# Designing a minibinder for ribosomal protein bL9

The target is bL9, a protein of the large ribosomal subunit, from Methylorubrum extorquens.

Target sequence: MEVILLERVAKLGQMGETVNVRPGYARNFLLARGKALRATENNKKHFEAQRAQLEARNLERRNEAQTVAEKLDGQSFVLIRQSGETGVLYGSVSTRDLAEVVTKEGFSVERGQFVLNQPIKTLGLHTVPVTLHPEVEVKVTVNIARSPEEAERQARGESVTEREQFNLDDLGLEVGQALADAGEGADDRG

The site spans two patches of the target. One includes K11, L12, the stretch from N20 to R22, and a helix bearing Y25, N28, F29 and R33. The other takes in S94 to R96, R111, and a loop running from V115 to K121.

Starting sequence of the 65-residue binder: SVIEYFEENKDDLLGGLDDEALNRFFNNFLEDIEADGDDGTPEEWVDRFYALMGQYMPEYLFDDQ

Predicted starting complex, target first:
Amino acid sequence: MEVILLERVAKLGQMGETVNVRPGYARNFLLARGKALRATENNKKHFEAQRAQLEARNLERRNEAQTVAEKLDGQSFVLIRQSGETGVLYGSVSTRDLAEVVTKEGFSVERGQFVLNQPIKTLGLHTVPVTLHPEVEVKVTVNIARSPEEAERQARGESVTEREQFNLDDLGLEVGQALADAGEGADDRG
Amino acid sequence: SVIEYFEENKDDLLGGLDDEALNRFFNNFLEDIEADGDDGTPEEWVDRFYALMGQYMPEYLFDDQ
Repeated sequence: MEVILLERVAKLGQMGETVNVRPGYARNFLLARGKALRATENNKKHFEAQRAQLEARNLERRNEAQTVAEKLDGQSFVLIRQSGETGVLYGSVSTRDLAEVVTKEGFSVERGQFVLNQPIKTLGLHTVPVTLHPEVEVKVTVNIARSPEEAERQARGESVTEREQFNLDDLGLEVGQALADAGEGADDRG
Repeated sequence: SVIEYFEENKDDLLGGLDDEALNRFFNNFLEDIEADGDDGTPEEWVDRFYALMGQYMPEYLFDDQ
């Protein structure tokens, strides 16, 4: 099916381009959401008549997104989660969880804007792209830790693994700390 | 449920294609819906489905000429 794009669609084309797409994609997304028109001669003429207005509206939305991007890009967000000894979460961190924490910090975002193809299942620092507009993408850092102290150590680039544990403590203390290497007591292995 | 909608409409959503990579993408997306509690509307999730496919598998959105 041939369609005219009314906005940029990443990797497919720019506003005003005519592209061929599969009918399911066109019916269920591009046409249904007003992102494209069928590429008829009448629609081509209507698009050309509306081009300046569509470009102005796109520029306004892009500028609004860019303002958010300047404040959001590179920001770090902490989520406290329980995990096993290997750093595997007992649950996961989803786009809903990301949207909640980022919104709580004062940014207007929706869970659909996070580019995440699977839920996050491990502790540590995770870089997640956020698409604020088809032409505006930023990256945020999601810091998943068992405690606020662990999150701060992870943000400084410190490992909270068994190797760090041995570097921080004497052998005499290792007996007690080895007993506390369970998830809830893992931070005392230092 | 949104998962039921996607399973019932898989052929339409995938344009009738039956490719191993495409099926893996589809199943990973169902895991994403389940991780979010299988809530929201089918329309909302269809929007995300095609937006995500456009980023990772855009070749499956083009018409075979």

Structures and outcomes here are computed rather than measured, and each change in binding reflects how a structure prediction model rates that variant's interface. All mutations are in the binder, and each variant is made from, and compared with, the best design so far.

## The binder's tail and the helices

What happens with D63E, in the loop that forms the binder's tail?

Prediction: The modelled interface is about the same. D63 rests against target N20 and V21, while E63 stays against V21 and forms a backbone-to-backbone hydrogen bond with N20. That bond needs no particular side chain, which may be why a longer acid adds little.

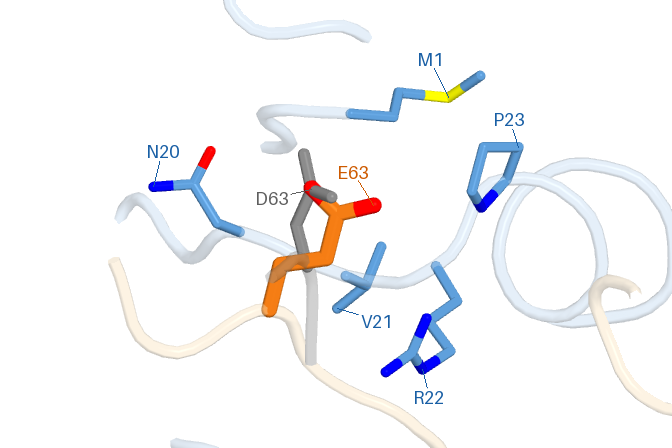
D63E is shown near target N20, V21 and R22, with the old side chain gray, the new one orange and target residues blue. In every panel, a dashed line is a polar contact in that particular model; the text goes by what most predictions agree on, which may be fewer bonds.

What about D47E+F62I+D63E?

Prediction: Predicted affinity holds steady. On helix 3, E47 preserves the aspartate's contact with target F29 and salt bridge to R33. In the tail, I62 meets target L12 as the phenylalanine does, and E63 extends to target M1 and R22. The binder shifts, however, and its E44 loses a salt bridge to target R111, so gains and losses may cancel.

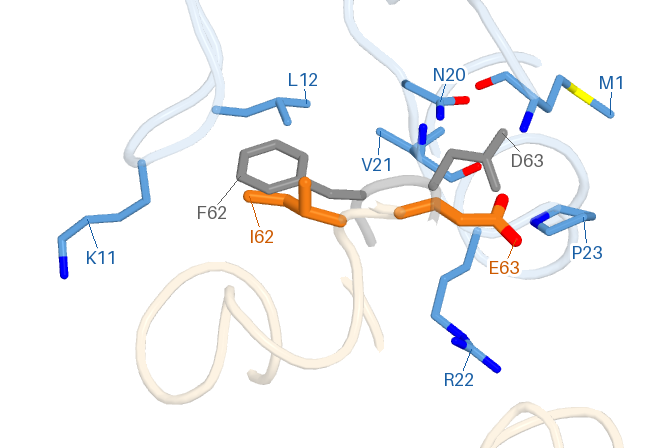
D63E and F62I appear with target M1, L12 and N20 to R22.

How does E7R+Q55E+D63E fare?

Prediction: The predicted effect is neutral. Position 7, on helix 1, has no lasting contact with either side chain. Position 55, on helix 3, keeps its backbone hydrogen bond to target K11. E63 adds hydrogen bonds to the backbone of target M1 and N20, without evident benefit.

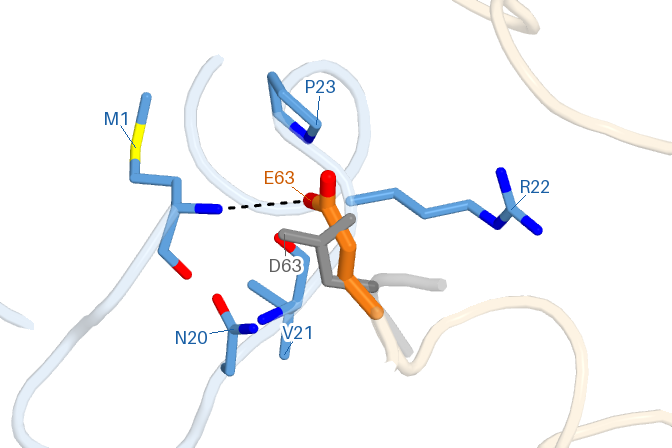
D63E is drawn beside target M1, N20 and V21.

What does L61I do in the tail?

Prediction: The modelled interface deteriorates. L61 lies against target Y25 and pairs its backbone with that of target R22. With I61, the model cannot place the binder reliably. Isoleucine branches closer to the backbone, which could disturb either interaction, so shape seems to matter here as well as hydrophobicity.

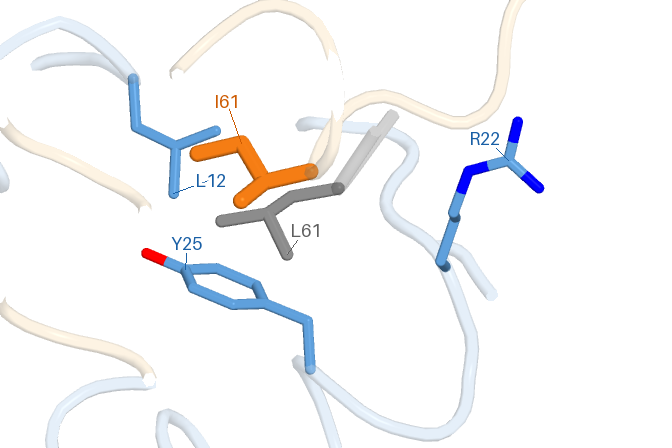
L61I is shown with target L12, R22 and Y25.

And Y60E, one position earlier?

Prediction: Expected binding is essentially unchanged. Y60 only grazes target R22, and E60 hydrogen-bonds to it through the binder's backbone. The new acid forms no salt bridge with the arginine, suggesting that neither side chain contributes much.

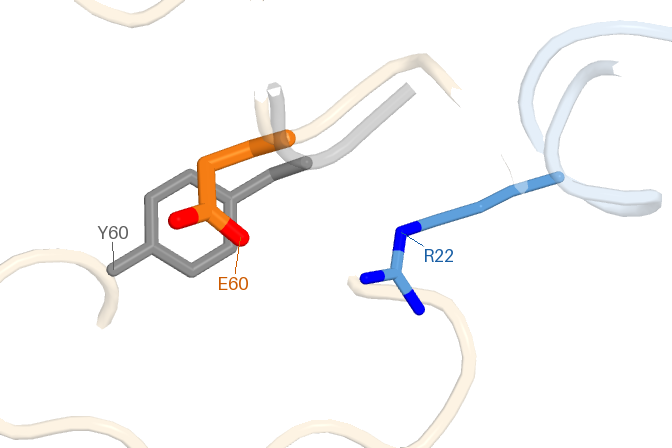
Y60E appears next to target R22.

What comes of Q55E+F62I+D63E?

Prediction: There is no clear predicted gain or loss. E55 adds a salt bridge to target K11 but sits near the like charge of target E137, which may offset it. E63 reaches target M1 and R22, while I62 only brushes target L12, where F62 makes firm contact. The start remains the best design so far.

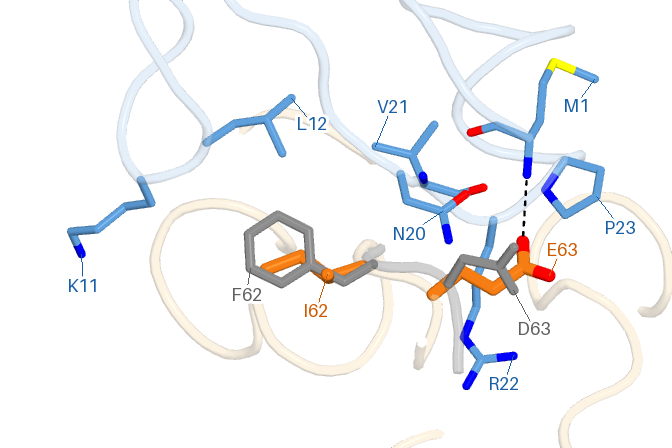
D63E and F62I are seen among target M1, K11, L12 and N20 to P23.

## Along helix 3

What is the effect of L13M+E43H+Y50L?

Prediction: This variant is expected to be a weaker binder. Beforehand, binder Y50 nestles against target Y25, N28 and F29, the backbone of binder E43 hydrogen-bonds to target R33, and L13, on helix 1, skims target N28. Afterwards, the binder's placement is uncertain. Losing the broad aromatic ring is a plausible cause, but the mutations are not tested separately.

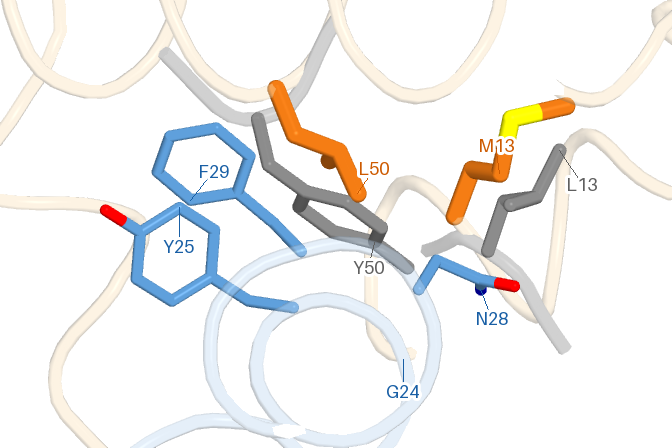
Y50L and L13M are shown with target G24, Y25, N28 and F29.

How about R48S?

Prediction: Predicted affinity falls. R48 makes only glancing contact with target R111, yet with serine the model finds no dependable binding arrangement. The contacts do not explain this result.

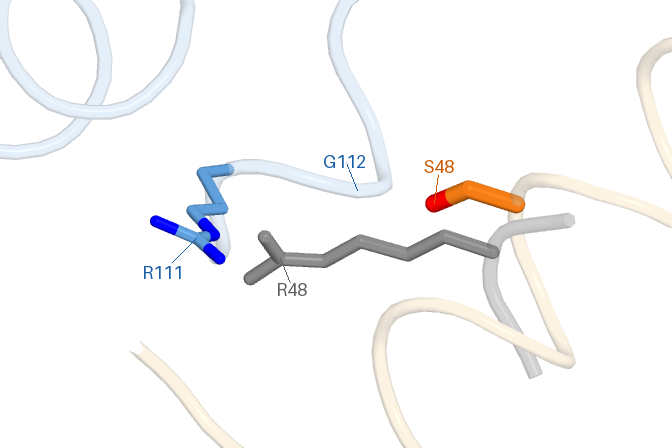
R48S is drawn near target R111 and G112.

What does L52I change?

Prediction: The modelled interface is about as good as before. L52 leans on target N117, and I52 touches both L116 and N117. The swap that gives a predicted loss at binder position 61 is thus tolerated here, although it is not carried forward.

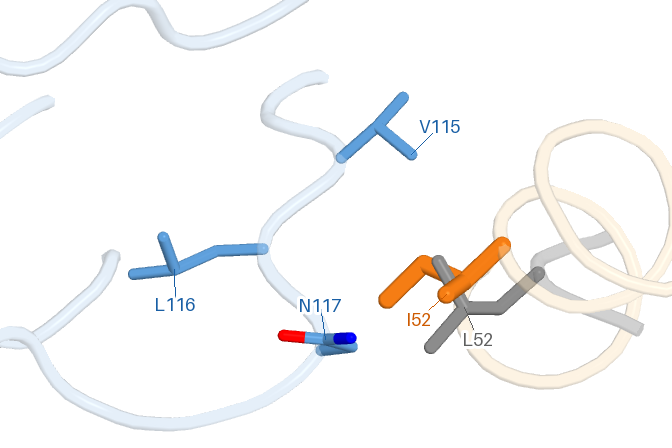
L52I appears beside target V115, L116 and N117.

What follows from Q55Y?

Prediction: The modelled interface improves. Tyrosine retains glutamine's backbone hydrogen bond to target K11 and adds contact with target V115. Covering that nonpolar side chain with a ring probably helps. Elsewhere, binder R48 and Y50 gain hydrogen bonds to the target's backbone, while binder L52 parts from target N117. This variant becomes the best design so far.

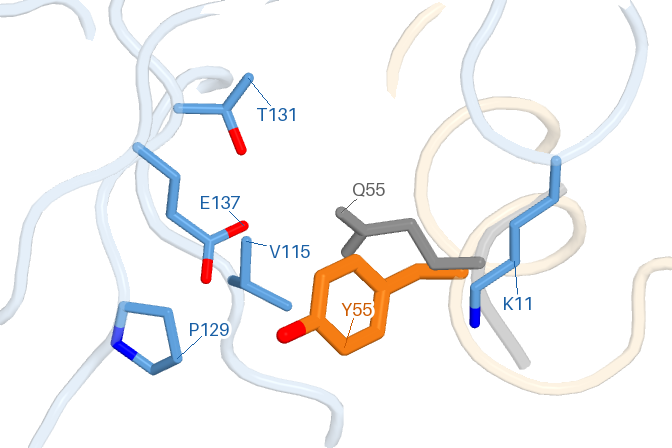
Q55Y is shown with target K11, V115, P129 and E137.

## Helix 2 and the facing loop

What does D32L do on helix 2?

Prediction: The predicted gain is large. D32 hardly engages target N117, Q118 and P119, whereas L32 settles against T95, L116, Q118 and P119. Leucine likely suits the nonpolar surfaces there, where burying a charged aspartate would be costly.

Neighbouring binder residues join in: E31 meets target P119, and A35 and D36 gain hydrogen bonds to target S94 and T95, respectively. Binder R48 gives up its hydrogen bonds to the backbone of target F114 and L116. D32L is carried forward alongside Q55Y.

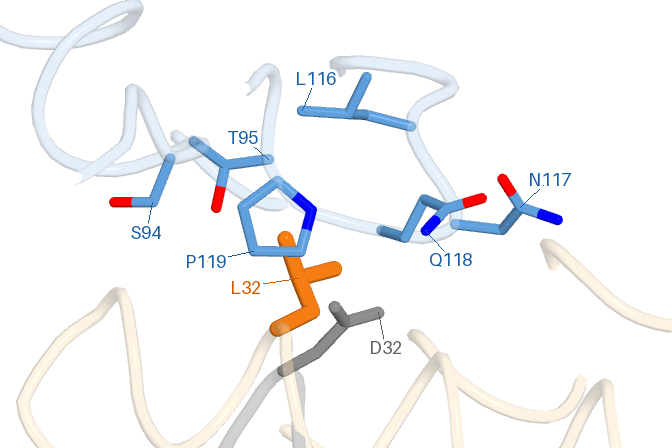
D32L is seen with target S94, T95 and L116 to P119.

## The tail and other points across the interface

How does D63G fare?

Prediction: Predicted affinity stays level. Glycine keeps the backbone-to-backbone hydrogen bond that D63 now makes with target N20. Since the side chain can be removed altogether, this position appears to work mainly through its backbone. D63 is retained.

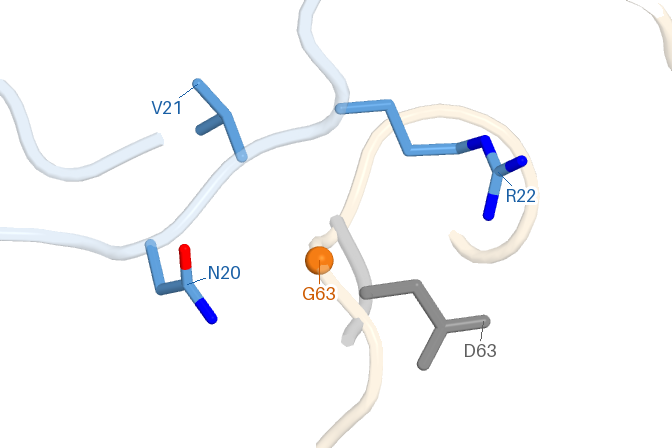
D63G is drawn with target N20, V21 and R22.

What happens with F29H+P58K+D63K?

Prediction: The variant is expected to bind about equally well. On helix 2, binder H29 turns the phenylalanine's faint contact with target N117 into a closer one with a hydrogen bond. In the tail, K58 loses most of proline's contact with target K11, while K63 keeps the backbone bond to target N20 despite the reversed charge. The effects may balance or simply be small, and none of these mutations is kept.

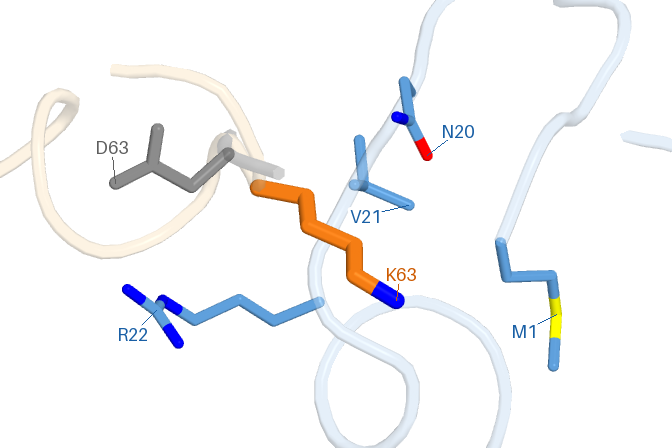
D63K appears near target M1, N20, V21 and R22.

What about G54W+F62Y+Q65D?

Prediction: The predicted effect is negative. On helix 3, G54 scarcely reaches the target, while W54 contacts target K11, L12 and Y25 and hydrogen-bonds to Y25. In the tail, Y62 loses phenylalanine's close fit against target L12 and V21, and D65 loses glutamine's light touch on target N20. The bulky tryptophan might crowd the tail away, or the added hydroxyl might suit a nonpolar spot poorly, but no single mutation can be blamed. The variant is set aside.

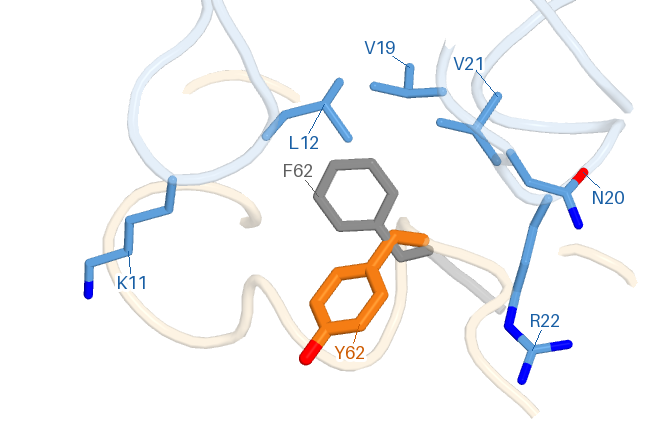
F62Y is shown among target K11, L12 and V19 to R22.

What comes of D12N+A51R+F62I?

Prediction: Predicted affinity rises. On helix 3, A51 is almost out of reach of target F29, whereas R51 lies against it and hydrogen-bonds to the backbone of target G112. On helix 1, N12 hydrogen-bonds to target R27, replacing aspartate's salt bridge to R27 and hydrogen bond to target N28. Binder I62 keeps contact with target L12 but not V21.

Arginine's long stem and polar tip offer a plausible explanation, though no variant isolates its contribution. All three mutations are kept.

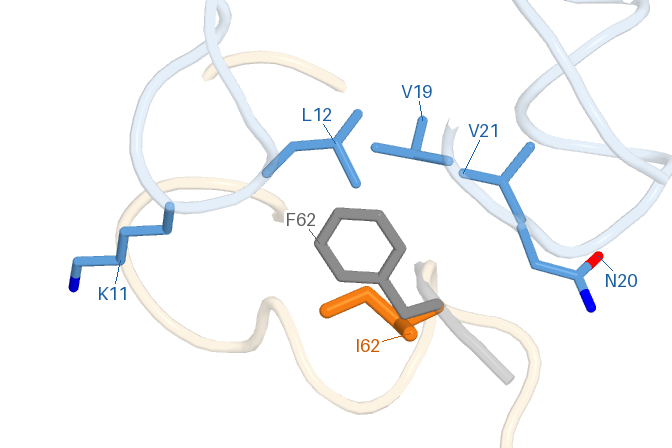
F62I is drawn beside target K11, L12 and V19 to V21.

## The interface as a whole

The best design overall carries D12N+D32L+A51R+Q55Y+F62I. It is expected to be a much stronger binder than the start, and its interface is modelled with confidence.

Final sequence: SVIEYFEENKDNLLGGLDDEALNRFFNNFLELIEADGDDGTPEEWVDRFYRLMGYYMPEYLIDDQ

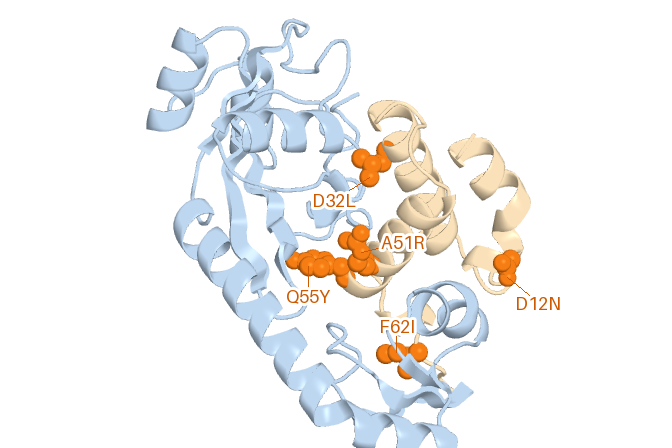
The whole final complex is shown with the target pale blue, the binder pale orange and the side chains that differ from the start as orange spheres.

The predictions most clearly favor nonpolar contact with the target loop from V115 to P119, through leucine at binder position 32 and tyrosine at 55. On the other patch, they favor keeping binder Y50 against target Y25, N28 and F29, binder L61 against target Y25, and phenylalanine or isoleucine at binder position 62 against target L12. Binder R51, which spans the patches, is supported only together with N12 and I62.

Acidic binder residues complement the target's arginines: D36, D39 and E44 pair with R111, D39 also with R96, and D47 with R33. Whether those charges are needed is untested. Binder positions 60 and 63 seem to act through their backbone and accept quite different side chains.

The predictions argue against isoleucine at binder position 61, serine at 48 and a return to aspartate at 32. They also disfavor L13M+E43H+Y50L and G54W+F62Y+Q65D as combinations, which suggests caution about removing the ring at position 50 or adding bulk where the tail meets target L12.